Engineer: The target is a DUF721 domain-containing protein from Actinomycetota, and the binder is a nanobody, numbered sequentially along its chain.

Target: MTPWQPDPPPDPGPRRLDESLDRLARGIGGPSATALGGVFTRWAEVVGEQVAAHATPLSLASGKLVVSVDHPTWATELRYLQSVVLGRLDEAVGQGVVRSLEVRVRPR

Starting nanobody: EVQLQASGGGLVQAGGSLRLSCAASRSISDFLAMGWYRQAPGKQRELVASIFSSGARFYPDSVKGRFAISRDNAENTVYLQMNSLKPEDTAVYYCNTQDLQLRDFWGQGTQVTVSS

Structure prediction before any mutation:
Amino acid sequence: MTPWQPDPPPDPGPRRLDESLDRLARGIGGPSATALGGVFTRWAEVVGEQVAAHATPLSLASGKLVVSVDHPTWATELRYLQSVVLGRLDEAVGQGVVRSLEVRVRPR
Amino acid sequence: EVQLQASGGGLVQAGGSLRLSCAASRSISDFLAMGWYRQAPGKQRELVASIFSSGARFYPDSVKGRFAISRDNAENTVYLQMNSLKPEDTAVYYCNTQDLQLRDFWGQGTQVTVSS
């Protein structure tokens, strides 16, 4: 399904992955780019229909998901619901892939 | 589990008005948001009104100024007042709620038909 895995990784490493190498790969367009695709594709499933109608994911970098909302009230609501949103994101795109939520207001 | 019952649909001439009701099986003050969606044959479901727990309301441009959402916490009911109805408003209308765990609940649809 994801275009970033047309074949198995050419060298998944006959050795254990280093934590530092994992962070670097994620930062250079590895799993984080795929994770954002998953967040975007499954957004309404993750946050529900009402939230999805008023909130849109913009970017995911270094574990921080930036979300745009169309009304300041939703910024307040999403900040209160951050732990719930992060928990559902863990289920949808993987534990710890999204670690924080930044909410920005962009009225339509 | 939450049960929602939508009612108030019907046949009306263009320029007319209808009021839809959505009664919830538990207190509507417990929900994050409530709203109305509609779906016409061959089209995707679209949001037409939302009311948040704060009381803030949202409408897309297609119905802004013509539709008004409100709630009555004592009756656990959300209303959609639809004025200046057009044939393009013909659709099945559904109410939806979302709780604080971000779970969606949907009501049965109620048919609104606007004749020219």
């Amino acid at each position: 399904m994801t275009p970033w895995q047309p074949d198995p990784p050419p060298d998944p490493g006959p050795r254990r992955l280093d934590e530092s190498l994992d962070r670097l790969a994620r930062g250079i367009g590895g799993p984080s780019a795929t994770a954002l695709g998953g967040v975007f594709t499954r957004w309404a499933e993750v946050v529900g229909e009402q939230v999805a109608a008023h909130a849109t994911p913009l970017s995911l970098a270094s574990g921080k998901l930036v979300v745009s909302v169309d009304h300041p009230t939703w910024a307040t609501e999403l900040r209160y619901l951050q732990s719930v949103v992060l928990g559902r994101l863990d289920e949808a795109v993987g534990q710890g892939v999204v670690r924080s939520l930044e909410v920005r207001v962009r009225p339509r | 589990e939450v049960q929602l019952q939508a009612s108030g649909g019907g046949l009306v001439q263009a320029g007319g008005s209808l009021r839809l009701s959505c009664a919830a099986s538990r207190s509507i003050s417990d929900f994050l948001a409530m709203g109305w969606y509609r779906q016409a044959p061959g089209k995707q479901r679209e949001l037409v009104a939302s009311i948040f727990s704060s009381g803030a309301r949202f409408y897309p441009d297609s119905v802004k100024g013509r539709f008004a959402i409100s709630r009555d916490n004592a009756e656990n009911t959300v209303y959609l007042q639809m004025n200046s109805l057009k044939p393009e408003d013909t659709a099945v209308y559904y109410c939806n709620t979302q709780d604080l765990q971000l779970r969606d609940f949907w009501g049965q649809g109620t048919q609104v038909t606007v004749s020219s």

Analyst: Every structure and binding outcome here is a prediction, with no measured affinity behind it.

Engineer: The first round is L to Y at position 102, in CDR3, where the leucine packs against the target's V47, V84, V85 and R88.

Analyst: Computed binding goes down sharply, and no reliable pose emerges. This largely greasy patch between helices probably suits leucine better than a bulky ring with a polar tip.

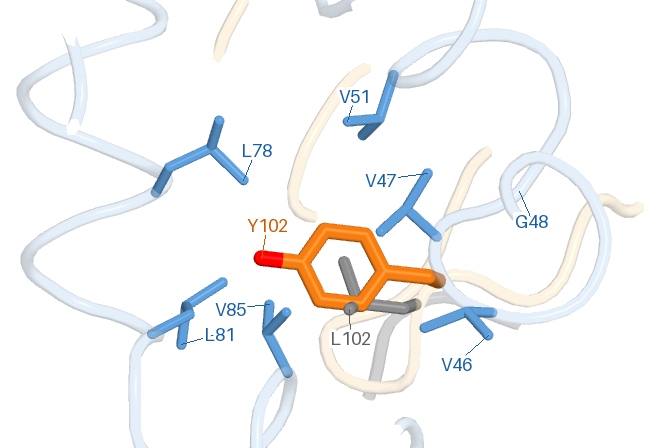
L to Y at binder position 102, near target V47, L81 and V85, with the old side chain gray, the new one orange and target residues blue. Only one of the repeated predictions is pictured each time, with dashes for its possible hydrogen bonds; the text follows the consensus of the predictions, so the two can differ.

Engineer: What about S to Y at position 53, in CDR2? The serine only grazes target E77.

Analyst: Predicted binding is about the same, so the starting design stays the incumbent. Tyrosine also just grazes E77, suggesting that the ring finds little to rest on.

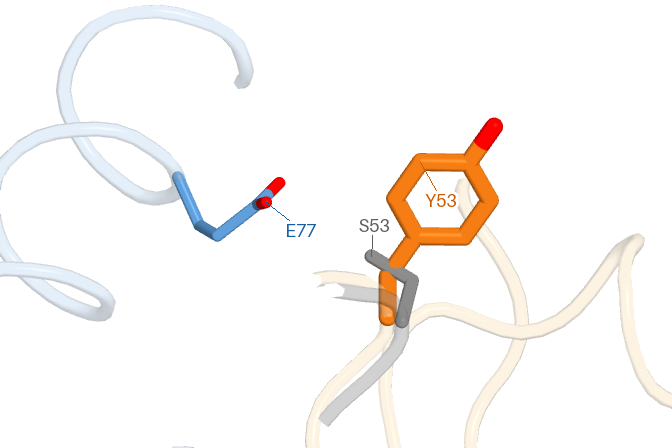
S to Y at binder position 53, beside target E77, with the old binder overlaid on the new pose.

Engineer: And R to G at position 103? This CDR3 arginine has little contact with target R88.

Analyst: The mutation is predicted to diminish binding greatly, leaving the pose uncertain. So faint a contact doesn't explain that. Glycine may loosen the loop that positions binder L102.

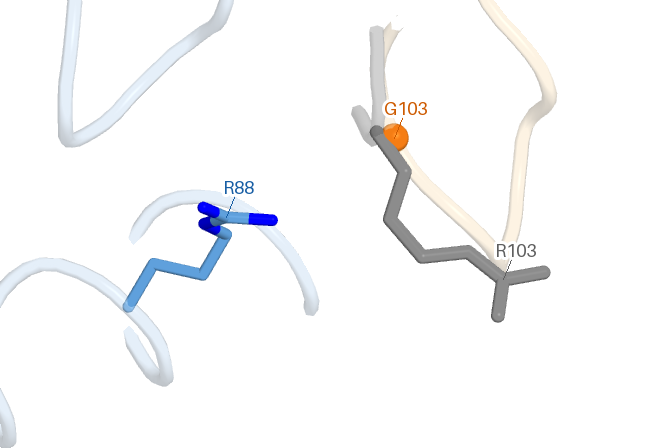
R to G at binder position 103, overlaid on the earlier pose beside target R88.

Engineer: Next is S to F at position 50, in CDR2. The serine hydrogen-bonds to target Q50.

Analyst: It scores below the incumbent, with no dependable pose. Phenylalanine cannot make that side-chain bond and probably crowds the glutamine.

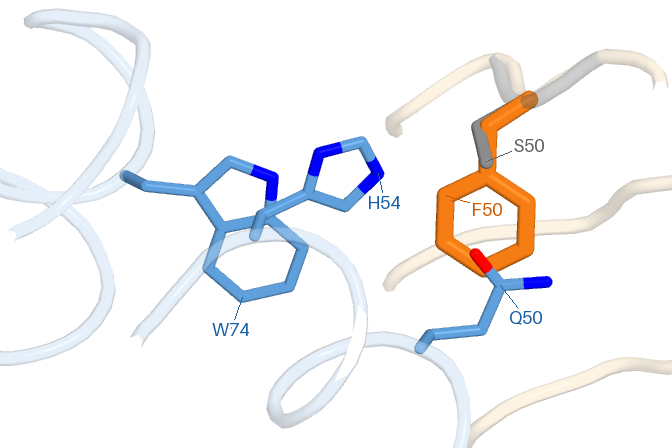
S to F at binder position 50, overlaid on the earlier pose near target Q50, H54 and W74.

Engineer: How does L to R at position 32 fare? This CDR1 leucine rests against target L81.

Analyst: It is expected to hurt, and the binder cannot be placed with confidence. A charged side chain is likely a poor partner for the target's leucine.

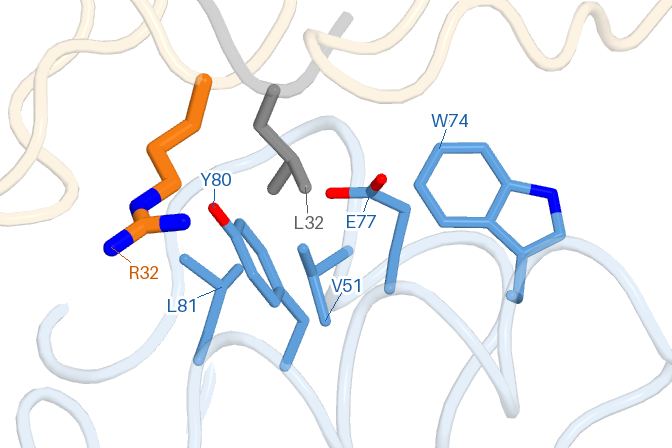
L to R at binder position 32, near target W74, E77 and L81.

Engineer: Take L to Y at position 100, in CDR3, where the leucine brushes target L81 and V84.

Analyst: This is predicted to boost binding and becomes the incumbent. Tyrosine only skims target E77 and L81, but in the framework, binder R45 gains a salt bridge to target E49 and binder L47 packs on target A53. The benefit may come from a subtle reseating of the nanobody.

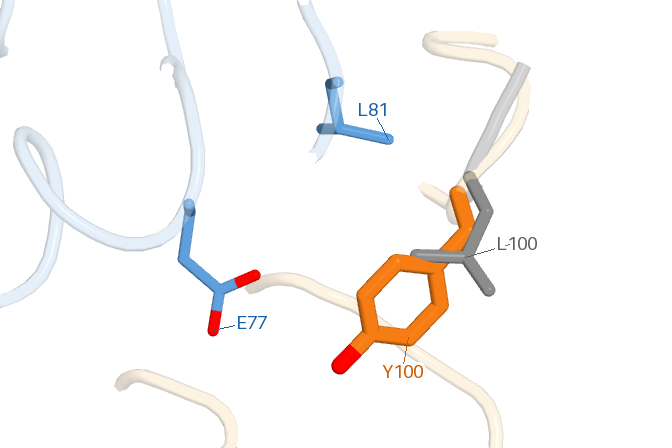
L to Y at binder position 100, beside target E77 and L81.

Engineer: With Y100 in place, what about L to K at position 102? The leucine still sits on target V47, V84, V85 and R88, with a backbone hydrogen bond to R88.

Analyst: It scores far below the incumbent and yields no trustworthy pose. Lysine would bring positive charge among valines and next to an arginine. Together with the tyrosine result, that suggests the site wants a compact, nonpolar side chain.

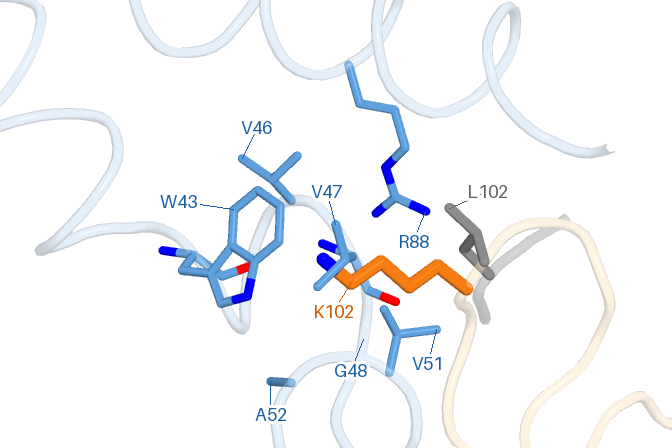
L to K at binder position 102, overlaid on the earlier pose near target V47, V51 and R88.

Engineer: And A to T at position 56? This CDR2 alanine lightly touches target H71 and T73.

Analyst: Computed binding hardly moves, so alanine stays. Threonine packs on H71, while binder L47 loses target A53, and the two changes may cancel.

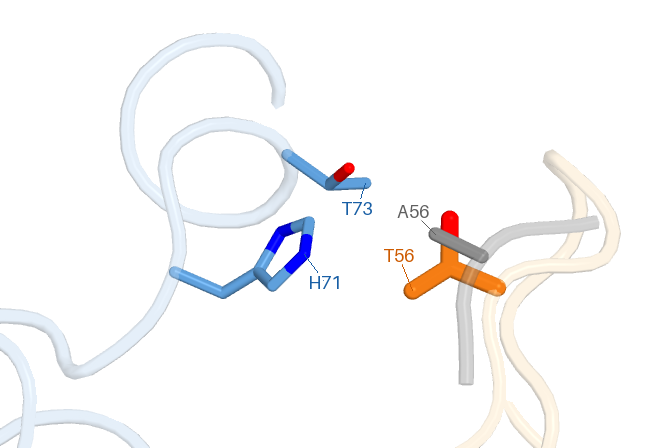
A to T at binder position 56, beside target H71 and T73.

Engineer: Also in CDR2 is F to L at position 52. The ring lies against target H54, H71, T73 and W74.

Analyst: Computed binding goes up, making this the incumbent. Leucine keeps T73 and W74 but gives up the histidines. Binder F58 now reaches W74 and binder Y100 packs on target L81, though binder L32 loses W74. The smaller side chain may let its neighbors settle more comfortably.

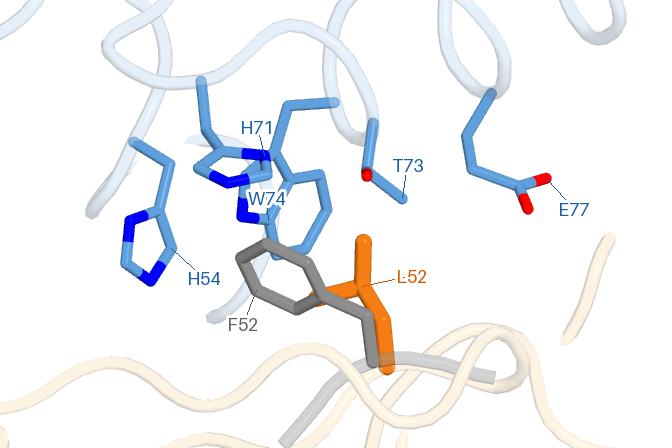
F to L at binder position 52, near target H54, H71, T73 and W74.

Engineer: On that design, how does L to F at position 32 do? The leucine now packs on target E77 and L81.

Analyst: It scores about level, and leucine is kept. Phenylalanine adds target V51 and W74. Binder Y37 gains a bond to the backbone of target Q50 and binder F58 picks up target T73, but binder L52 loses T73 and binder S50 loses its bond to target H54. A larger hydrophobic group seems tolerated, with contacts traded for no net benefit.

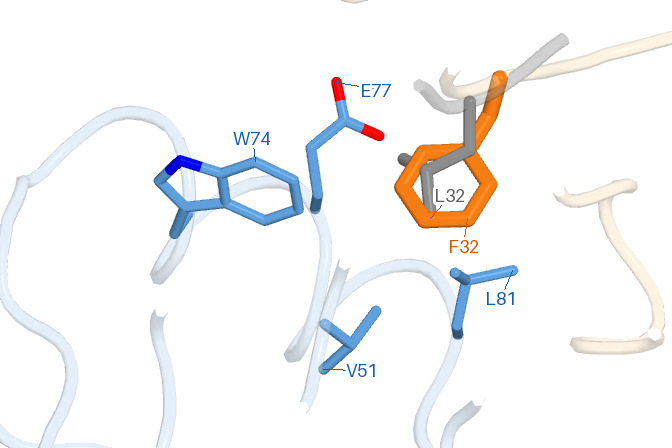
L to F at binder position 32, near target V51, W74, E77 and L81.

Engineer: What about N to T at position 96? This CDR3 asparagine hydrogen-bonds to target Q50.

Analyst: Predicted binding is essentially unchanged, so asparagine remains. Threonine bonds to Q50 through its own backbone, while binder S50 loses its bond to Q50 and binder L32 slips off target L81. The polar network appears to have some give.

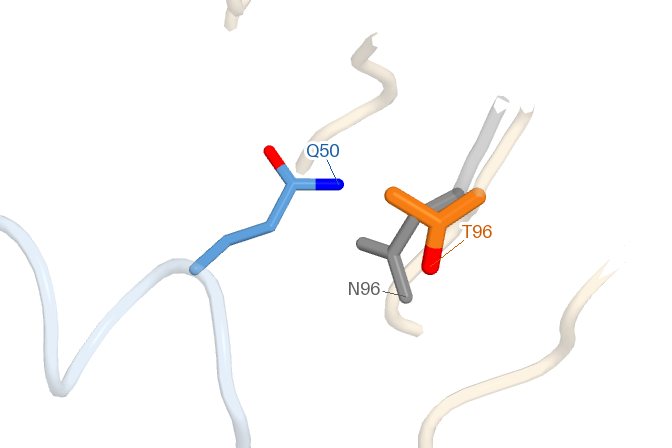
N to T at binder position 96, beside target Q50.

Engineer: Consider G to I at position 35, in CDR1. The glycine is just within reach of target Q50.

Analyst: It is expected to hurt badly, and no convincing pose is found. Having no side chain, glycine probably leaves space that Q50 or the surrounding binder residues need.

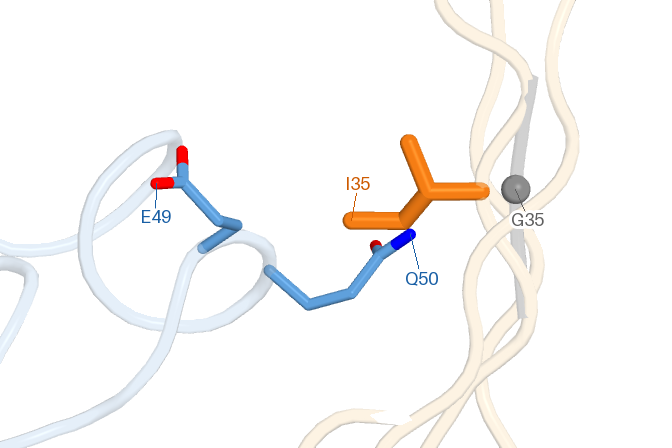
G to I at binder position 35, overlaid on the earlier pose near target E49 and Q50.

Engineer: And L to A at position 32, where the leucine lies on target E77 and L81?

Analyst: Computed binding drops steeply. Alanine merely brushes E77, binder Y100 loses L81, and binder Q98 loses its bonds to the backbone of target Q50 and V51. Given the arginine and phenylalanine results, this position likely needs hydrophobic bulk, which may also brace CDR3.

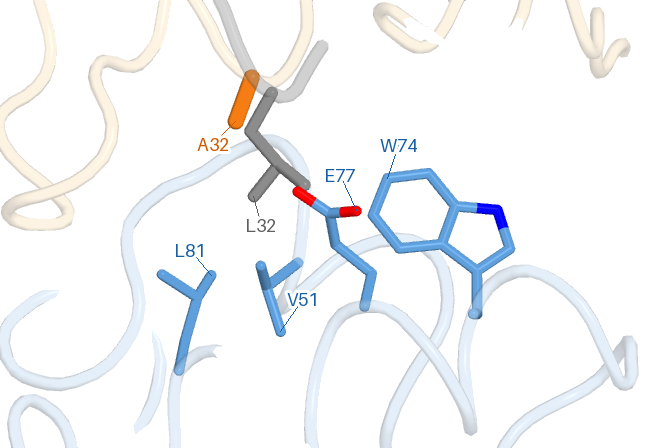
L to A at binder position 32, near target E77 and L81.

Engineer: Next door is A to L at position 33. The alanine packs against target Q50.

Analyst: That is predicted to diminish binding. Leucine keeps Q50 and adds target W74, and binder Y37 and L47 close in on Q50. However, Y37 loses its bond to the backbone of target E49, binder S50 its bond to target H54, and binder L52 its contact with target T73. Leucine's length may push the interface out of alignment.

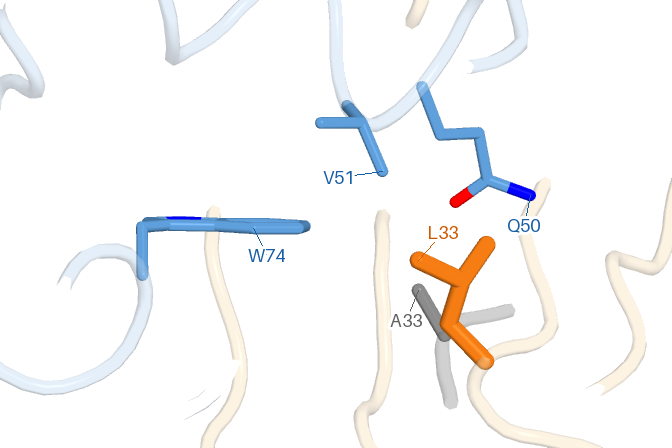
A to L at binder position 33, near target Q50, V51 and W74.

Engineer: What of Q to N at position 98, in CDR3? The glutamine bonds to the backbone of target V47, Q50 and V51 and packs on G48 and Q50.

Analyst: It scores above the incumbent and replaces it. Asparagine keeps the Q50 and V51 bonds and the G48 packing, but the V47 bond and Q50 packing go, as does binder Q101's backbone bond to target R88. The contacts alone don't explain the gain. Perhaps a shorter amide meets the helix backbone with less strain.

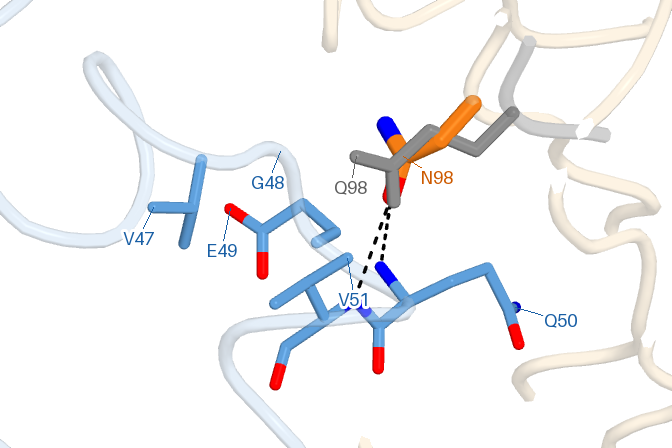
Q to N at binder position 98, beside target V47, G48, Q50 and V51.

Engineer: On the N98 design, how about G to T at position 35, where glycine barely meets target Q50?

Analyst: Computed binding falls a long way, without a credible pose. Threonine is smaller and more polar than isoleucine yet fares similarly, which points to a lack of room, at least for branched side chains.

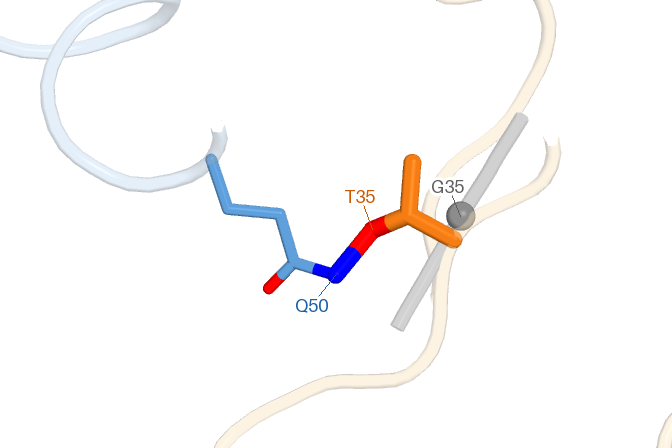
G to T at binder position 35, overlaid on the earlier pose beside target Q50.

Engineer: And A to V at position 33, where alanine rests on target Q50?

Analyst: It is expected to help and becomes the incumbent. Valine packs on Q50 and target W74, while binder S50, N96 and N98 gain packing on target H54, Q50 and V51, respectively. It seems to fill the gap without the displacement that the longer leucine brings.

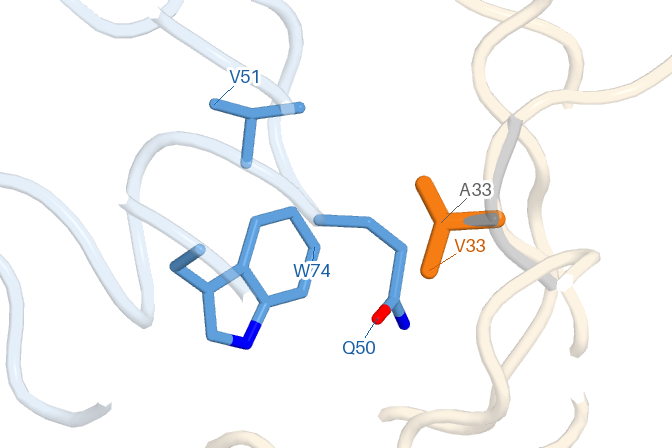
A to V at binder position 33, near target Q50, V51 and W74.

Engineer: Which design is best overall?

Analyst: The one carrying V33, L52, N98 and Y100. Its predicted binding is far above the start's, and its interface is modelled with confidence.

Final nanobody: EVQLQASGGGLVQAGGSLRLSCAASRSISDFLVMGWYRQAPGKQRELVASILSSGARFYPDSVKGRFAISRDNAENTVYLQMNSLKPEDTAVYYCNTNDYQLRDFWGQGTQVTVSS

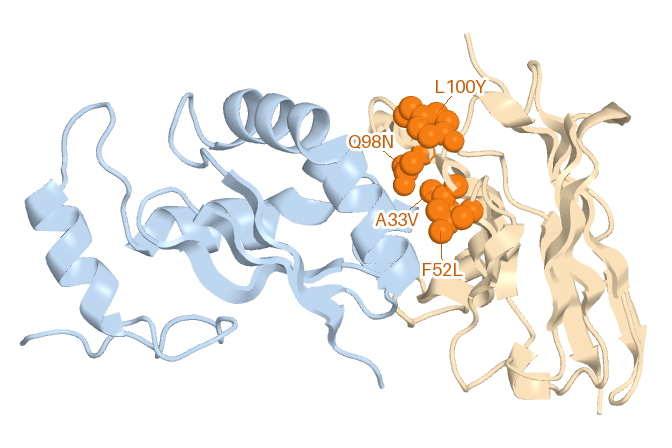
The final complex, with the target pale blue, the binder pale orange and the side chains that differ from the start as orange spheres.

Engineer: So what does this target want from a binder?

Analyst: The predictions favor leucine at binder position 102, against target V47, V84, V85 and R88, and a sizeable hydrophobic residue at 32, against target L81. Near target W74, they favor moderate bulk, with valine at binder position 33 and leucine at 52.

Around target Q50, they favor small polar partners: serine at binder position 50, asparagine or threonine at 96, and asparagine at 98 to bond with the target's backbone. Tyrosine is preferred at 100, while binder Y37, R45 and W106 surround target E49 in the model. Positions 53 and 56 look tolerant.

They disfavor positive charge at binder positions 32 and 102, rings at 50 and 102, alanine at 32 and leucine at 33. They also favor keeping binder G35 and R103, although both barely contact the target.